Redesigning a nanobody against antitoxin StbD

The target is antitoxin StbD, or possibly one domain of it, and the binder is a nanobody of 118 residues.

Target sequence: MANSFTARRQASLDQAERTGRANYHVAVSSRRTSSGTVPTLKVTRLSDERVIYPFQGHADMPFFENAQAAEDYAQAYGLQLVDGDIAVPE

Starting nanobody: QVQLQESGGGLVQPGGSLRLSCAASGFTIGNSAMSWVRQAPGEGREWVSSITAGDGNTYYADSVKGRFTIARDNVKNTLYLLMDSLKSDDTAVYYCARSDVLTNSESWGQGTQVTVSS

Co-folded model of the target and the binder:
């Protein structure tokens, strides 16, 4: 019988697999400009190494006051893109 | 070919109101995240407000929360900044701004002067 530690680890991996988020890498950062701090984001689907963000015709990033605000936005937006990609049948 | 043109600035008394406009061409404003930034004499640029593409979520600097409202009109392809309860500290040149993630570049217009004089 697997011990409770092993069973919890397997349940966590199963949850990530069931949500599909484990198939994505969300890289967030920011860059300082004279007009504010711009979030930077790259979202990659790992199964086929396809870049989901950025892409031609992408939504632009807003400026923020500082790196923390920008990176919080990029993280949240990246997860929204992941969830949207998971919801598309294929 | 992206062009931004700010207007609506002027001289107002403290406590007054102004509505800034930013006419956009070369892109559809509703598909872009847009921002207002300002620059007071002798200072660097300060971020003021942003509105996201699509959902239109809005964000504000603490110094303007409750006094300024960012909005857009997709029919006119125009961004607005509604400024109420203006203070002398709001005196600055105001720019609307857009970033392009693919090119890591920014666009802004010539700016419009807002002067709040006691």
């Amino acid at each position: 019988m697997a011990n409770s530690f092993t069973a919890r680890r397997q349940a966590s991996l199963d949850q990530a697999e069931r949500t599909g988020r484990a198939n994505y890498h969300v890289a967030v950062s920011s860059r300082r400009t004279s007009s504010g701090t711009v979030p930077t984001l790259k979202v990659t689907r790992l199964s086929d190494e396809r870049v989901i963000y950025p892409f031609q015709g992408h939504a632009d990033m807003p400026f923020f006051e500082n790196a923390q605000a920008a990176e919080d936005y990029a993280q949240a937006y990246g997860l929204q893109l992941v969830d949207g990609d998971i919801a598309v049948p294929e | 070919q992206v062009q931004l043109q700010e207007s609506g600035g002027g001289l107002v008394q403290p406590g007054g109101s102004l509505r800034l406009s930013c006419a956009a061409s070369g892109f559809t404003i509703g598909n872009s995240a847009m921002s207002w930034v300002r620059q007071a004499p002798g200072e660097g640029r300060e971020w003021v407000s942003s509105i996201t593409a699509g959902d239109g979520n809005t964000y504000y600097a603490d110094s303007v929360k409750g006094r300024f409202t960012i909005a857009r009109d997709n029919v006119k392809n125009t961004l607005y900044l509604l400024m109420d309860s203006l203070k002398s500290d709001d005196t600055a040149v105001y720019y609307c701004a857009r970033s392009d993630v693919l090119t890591n570049s920014e666009s802004w217009g010539q700016g419009t002067q807002v002067t709040v004089s006691s």

Every structure described here, and every gain, loss or tie, is a computational estimate rather than a measurement. Residues are numbered sequentially along each chain, not by an antibody scheme.

The starting design sits over a target loop running from Asp60 to Glu65. At its centre is the target's Phe63, surrounded by the nanobody's Ser35, Trp47, Ala97, Ser99 and Glu106. The backbone of Phe63 also forms hydrogen bonds with the nanobody's Ser35, Trp47 and Ser50. Of the three binding loops, CDR1 lies along the target's Asp60 to Phe63, CDR2 reaches Tyr73 on a target helix, and CDR3 extends to the target's Arg31 and the stretch from Pro54 to His58.

Each round makes one edit to the reference, meaning the best design so far.

1. Leu102 to Ile leaves predicted binding about the same. In CDR3, leucine rests against the target's Pro54, Gln56 and His58, whereas isoleucine, which branches closer to the backbone, keeps only His58. The two lost contacts seem to count for little here. The starting design remains the reference.

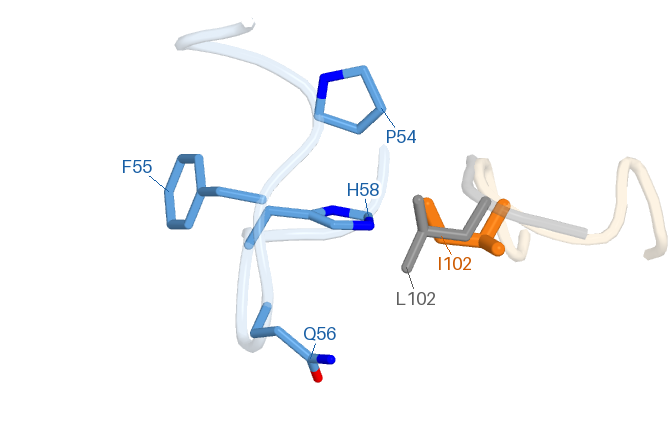
Leu102 to Ile, with the old side chain in gray, the new one in orange, and target residues Pro54, Phe55, Gln56 and His58 in blue. Dashes in these pictures mark polar contacts in a single prediction; the discussion ignores those that don't recur across predictions.

2. Tyr59 to Phe comes out level in the prediction. Either ring at this CDR2 position lies against the target's Phe64, which suggests that the aromatic surface does the work and the hydroxyl adds little. With nothing gained, Tyr59 stays.

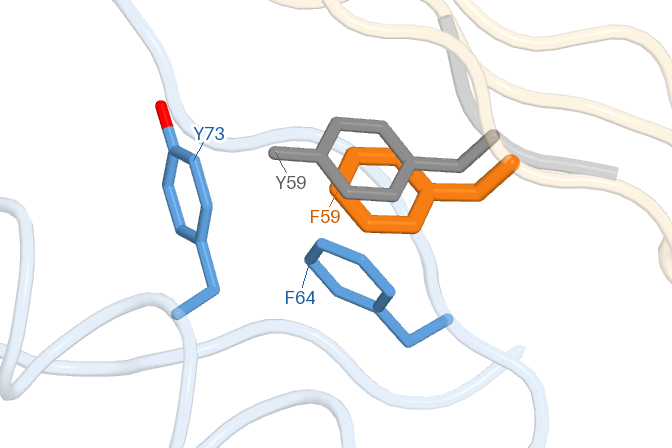
Tyr59 to Phe beside the target's Phe64 and Tyr73.

3. Ser50 to Val gives a poorer predicted binder. This CDR2 serine makes a hydrogen bond to the backbone of the target's Phe63, which valine's hydrocarbon side chain cannot do. Losing that bond is a plausible cause, although the variant cannot be placed reliably on the target. The edit is dropped.

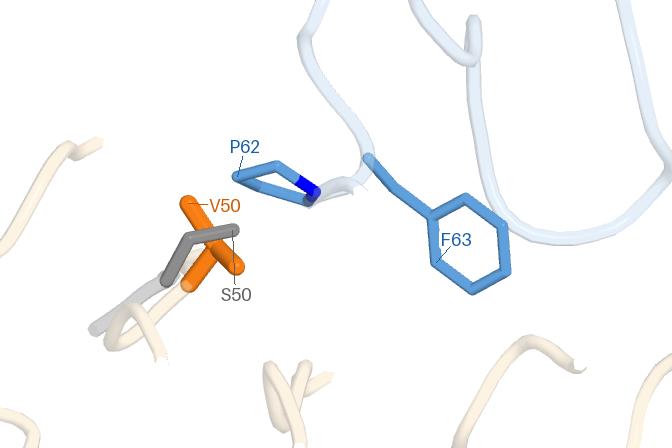
Ser50 to Val with the target's Pro62 and Phe63.

4. With Ser105 to Trp, the nanobody is predicted to bind more weakly. The serine, in CDR3, only grazes the target's Arg31. A bulky indole might crowd the interface or reshape the loop, but the modelled complex is too uncertain to show why it loses. Ser105 is kept.

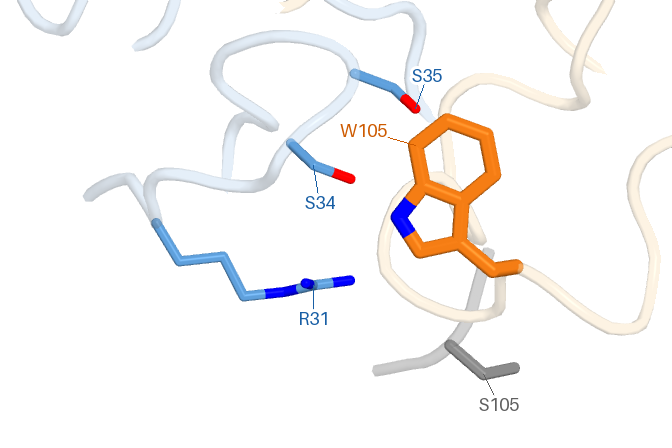
Ser105 to Trp, laid onto the earlier design's pose, with the target's Arg31, Ser34 and Ser35.

5. Ser50 to Ile comes out behind in the prediction. Like valine, isoleucine has no hydroxyl to offer the backbone of the target's Phe63, and again no dependable binding arrangement emerges. Extra hydrophobic surface apparently does not make up for the polar contact, so the reference stands.

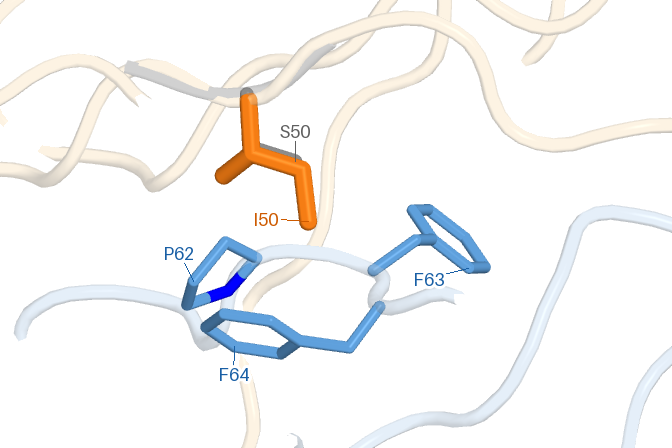
Ser50 to Ile, superimposed on the earlier design's pose, with the target's Pro62, Phe63 and Phe64.

6. Ser50 to Gly is expected to make a weaker binder. Its position on the target is also unsettled, but glycine has no side chain to cause crowding, so bulk alone cannot explain the losses at this site. Valine, isoleucine and glycine all lack the hydroxyl, which points to the hydrogen bond with the target's Phe63. Ser50 stays.

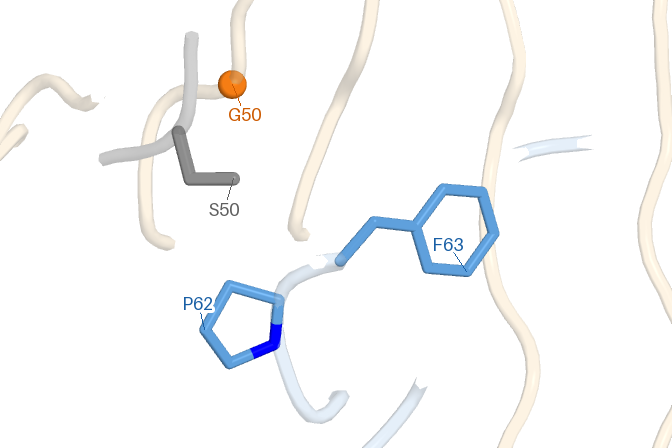
Ser50 to Gly next to the target's Pro62 and Phe63.

7. Asp100 to Tyr yields a poorer predicted binder. This CDR3 aspartate sits near the target's Asp60, so removing one of two neighbouring negative charges might seem helpful. The variant has no trustworthy placement, however, and the contacts do not explain the loss. Asp100 is retained.

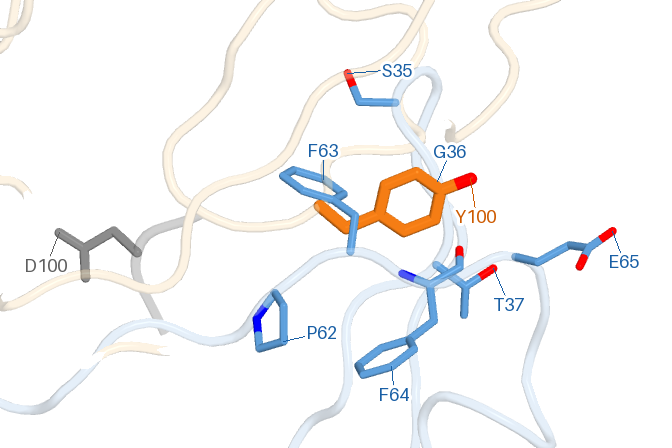
Asp100 to Tyr, laid onto the earlier design's pose, with target residues including Ser35, Pro62, Phe63 and Phe64.

8. After Ser99 to Val, the nanobody is predicted to bind more tightly. Both residues touch the target's Val38 and Phe63, but valine brings a nonpolar surface that probably suits these hydrophobic neighbours better. This CDR3 position also stays hydrogen-bonded to the target's Met61, with valine using its own backbone.

The surroundings adjust. The nanobody's Ala33 gains packing and a backbone hydrogen bond with the target's Asp60, and its Val101 gains a backbone hydrogen bond with the target's Ala59. Meanwhile, Asp60 loses its hydrogen bond to the nanobody's Ser32 and its salt bridge to Arg98, and the nanobody's Arg45 leaves the target's Ser34. The Val99 design becomes the reference.

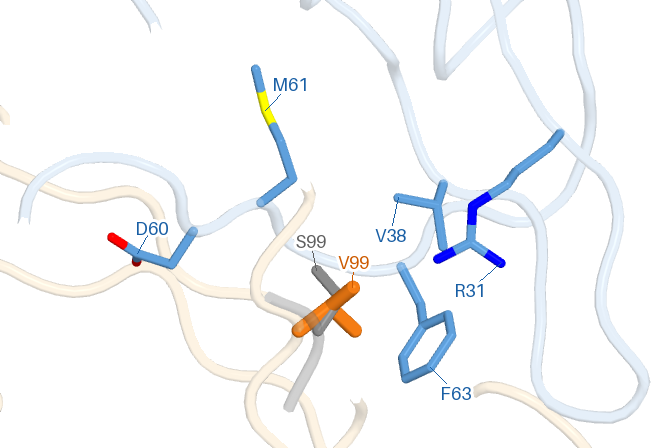
Ser99 to Val among the target's Arg31, Val38, Asp60, Met61 and Phe63.

9. Asp100 to Leu falls far behind in the prediction. In the reference, the aspartate only brushes the target's Ala59 and Asp60, and the leucine variant cannot be positioned with confidence. Such light contact does not account for so large a loss. Aspartate may instead help CDR3 hold its shape, and it stays.

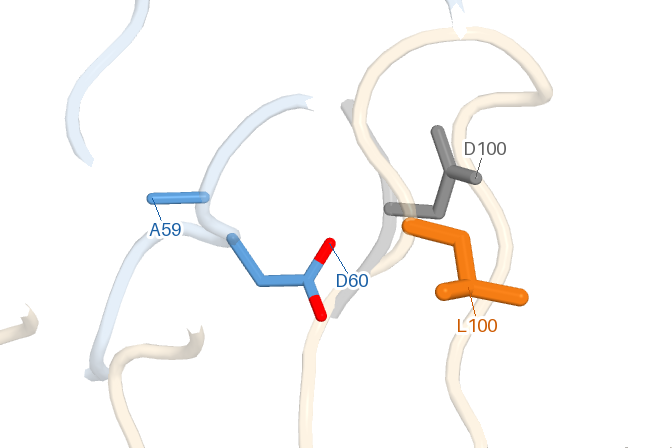
Asp100 to Leu with the target's Ala59 and Asp60.

10. Val99 to Gln is expected to be a weaker binder. Glutamine still reaches the target's Val38 and Phe63, but the backbone hydrogen bond to Met61 disappears. So do those from the nanobody's Ala33 and Val101 to the target's Asp60 and Ala59, although the nanobody's Arg98 regains its salt bridge. A longer, polar side chain seems to fit this hydrophobic spot less well, and Val99 is kept.

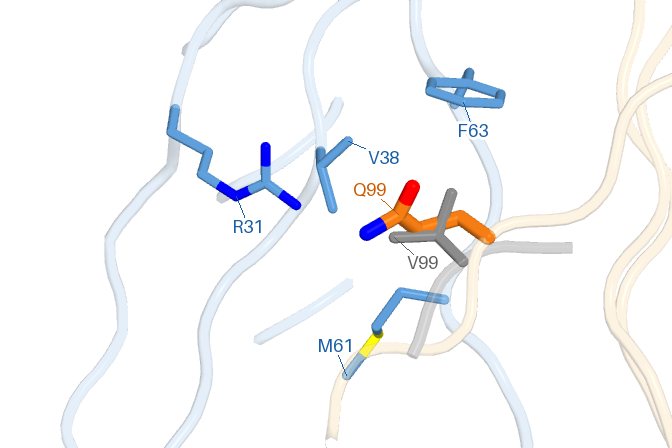
Val99 to Gln among the target's Arg31, Val38, Met61 and Phe63.

11. Arg98 to Asn produces a better predicted binder. In the reference, this CDR3 arginine leans on the target's Asp60 without forming a salt bridge. Asparagine only skims the target's Asp60 and Met61, so the contacts offer no clear reason for the gain. Perhaps a long, charged side chain is costly to hold at the interface when its charge is unpaired. Asn98 joins Val99 in the reference.

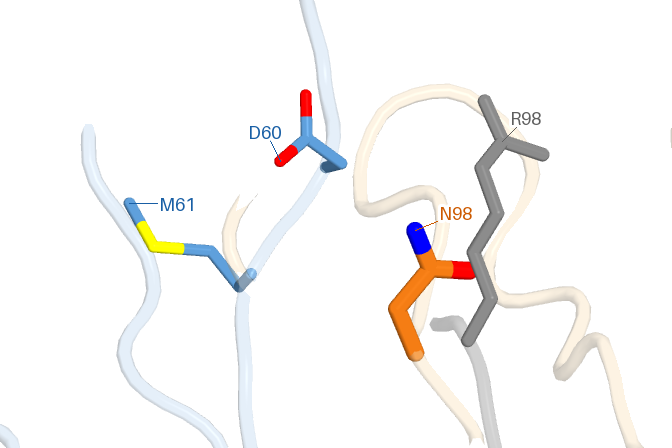
Arg98 to Asn beside the target's Asp60 and Met61.

12. With Asn57 to Asp, the design is predicted to bind more weakly. Neither residue at this CDR2 position makes lasting contact with the target, so no direct interaction explains the result. The added negative charge might act at a distance or disturb the loop. The edit is not carried forward.

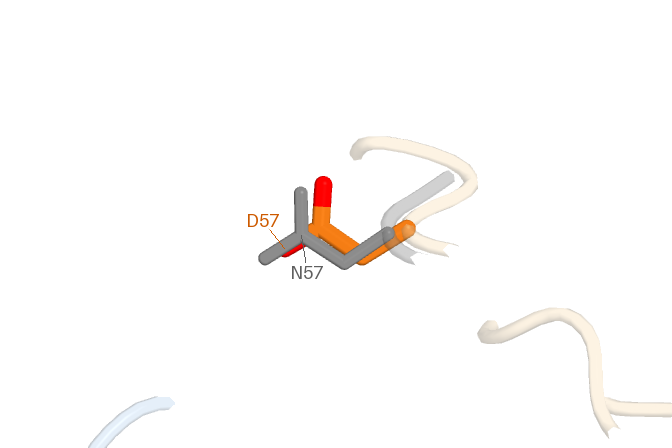
Asn57 to Asp, with no target residue close enough to be drawn.

13. Thr52 to Ser comes out ahead in the prediction. Serine keeps the contact with the target's Tyr73 while shedding a methyl group, which may let CDR2 settle more closely. In keeping with that, the nanobody's Ser50 now touches the target's Phe64, and its Tyr59 reaches Tyr73.

Farther away, the nanobody's Ser32 replaces Ala33 as a hydrogen-bond partner of the target's Asp60. Its Asp62 is no longer near the like-charged target Glu65, and its Leu102 gives up the target's Gln56. The reference now carries Ser52, Asn98 and Val99.

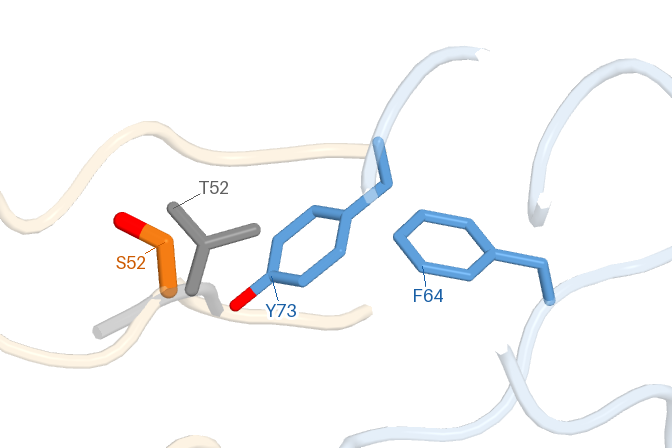
Thr52 to Ser with the target's Phe64 and Tyr73.

14. Glu106 to Leu makes a much poorer predicted binder. Either residue at this CDR3 position touches the target's Phe63, so a hydrophobic replacement looks reasonable. Yet the nanobody's nearby framework residue Trp108 loses its contacts with the target's Ser35 and Phe63. The damage may therefore be indirect, with glutamate helping to keep that tryptophan in place. Glu106 remains.

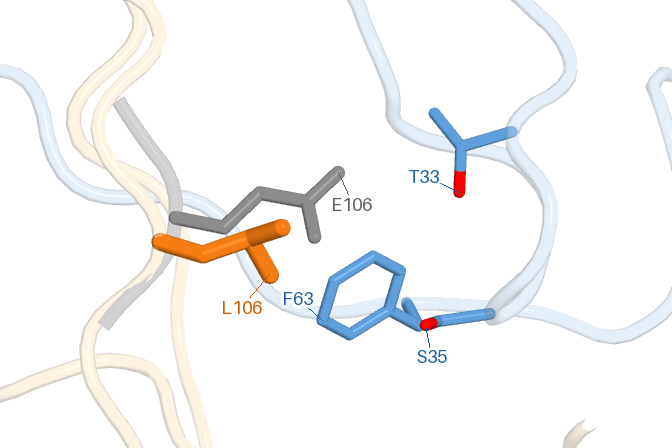
Glu106 to Leu near the target's Thr33, Ser35 and Phe63.

15. Ser52 to Trp is predicted to bind far more weakly. Tryptophan covers more of the target helix, adding Ala76 and Tyr77 to Tyr73. But the nanobody's Ala53 loses its own contact with Tyr77, and in CDR3, Val101 loses its backbone hydrogen bond to the target's Ala59 while Leu102 trades Ala59 for Gln56. The large ring probably wedges the nanobody out of position. Ser52 is kept.

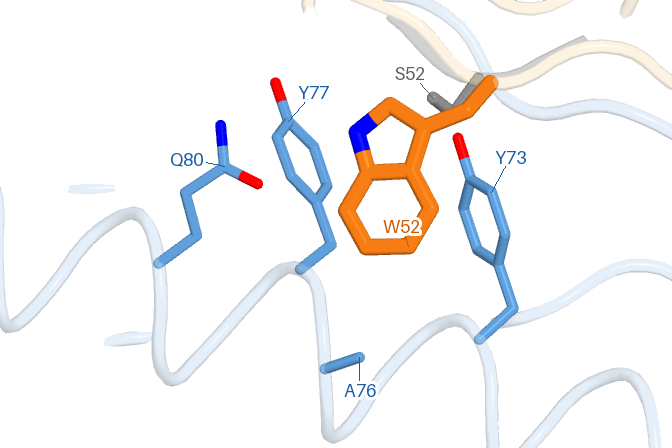
Ser52 to Trp with the target's Tyr73, Ala76, Tyr77 and Gln80.

16. Val99 to Phe comes out behind in the prediction. Phenylalanine preserves the contacts with the target's Val38 and Phe63 and the backbone bond to Met61. Elsewhere, the nanobody's Glu106 gains a hydrogen bond to the target's Ser35, but its Trp108 and Ser50 lose the target's Phe63 and Phe64, respectively. The ring seems too big to fit without displacing neighbours, and Val99 stays.

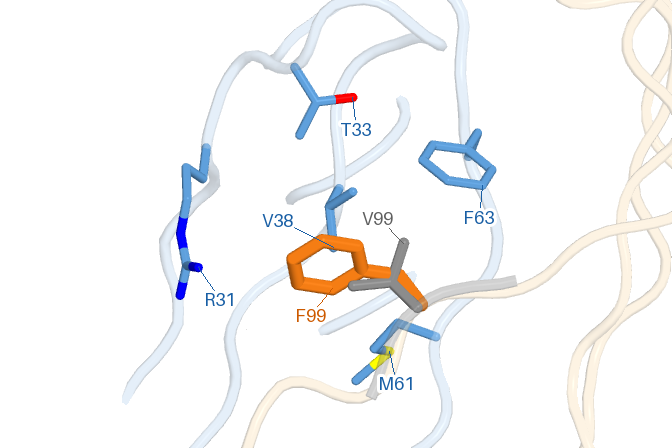
Val99 to Phe among the target's Arg31, Thr33, Val38, Met61 and Phe63.

17. Asp100 to Ser is expected to give a weaker binder. In this reference, the aspartate again lies near the negative charge of the target's Asp60, which serine hardly reaches. The nanobody's Ala33 and Val101 gain backbone hydrogen bonds to Asp60, but its Ser32 loses one through its side chain, and its Ser50 and Ala53 part from the target's Phe64 and Tyr77. Aromatic, aliphatic and small polar replacements all lose, hinting at a structural role for aspartate. The reference is unchanged.

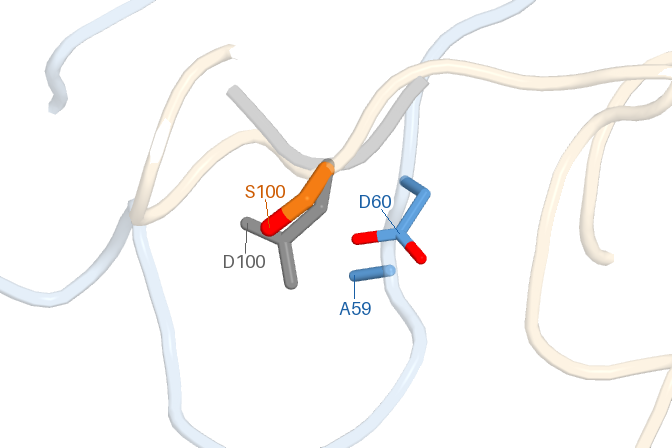
Asp100 to Ser beside the target's Ala59 and Asp60.

The best design overall combines Thr52 to Ser, Arg98 to Asn and Ser99 to Val. It is a far better predicted binder than the starting nanobody, though confidence in its modelled interface is only moderate.

Final nanobody: QVQLQESGGGLVQPGGSLRLSCAASGFTIGNSAMSWVRQAPGEGREWVSSISAGDGNTYYADSVKGRFTIARDNVKNTLYLLMDSLKSDDTAVYYCANVDVLTNSESWGQGTQVTVSS

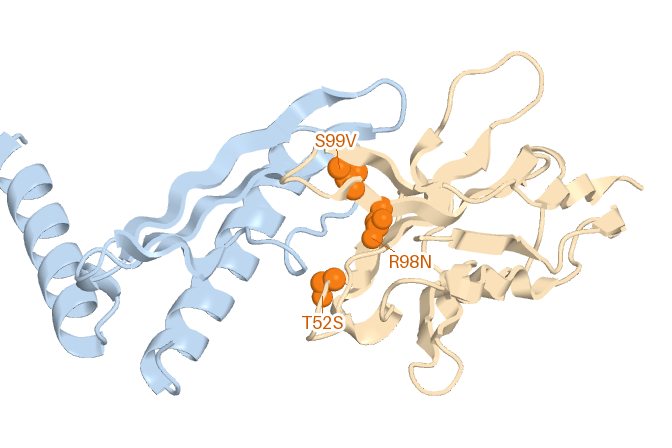
The whole final complex, with the target in pale blue, the nanobody in pale orange, and the changed side chains Ser52, Asn98 and Val99 as orange spheres.

Against this target, the predictions favor a binder that encloses the Phe63 ring and hydrogen-bonds to the loop backbone around it. The nanobody's Ser35, Trp47 and Ser50 bond to the backbone of Phe63, while its Val99 and Val101 pair with the backbones of the target's Met61 and Ala59. Its Ala97, Val99, Glu106 and Trp108 help surround Phe63, and CDR2 meets the target helix at Tyr73, Tyr77 and Gln80.

The favored nanobody side chains are mostly compact: serine for its hydroxyl at 50, a small residue at 52, asparagine over arginine at 98 when Val99 is present, and a valine-sized hydrophobic group at 99. Position 59 accepts tyrosine or phenylalanine, and 102 accepts leucine or isoleucine. The predictions favor keeping Asp100, despite its like-charged neighbour, and glutamate over leucine at 106. They disfavor aspartate at 57, a long polar side chain at 99, and large rings at 52, 99 or 105.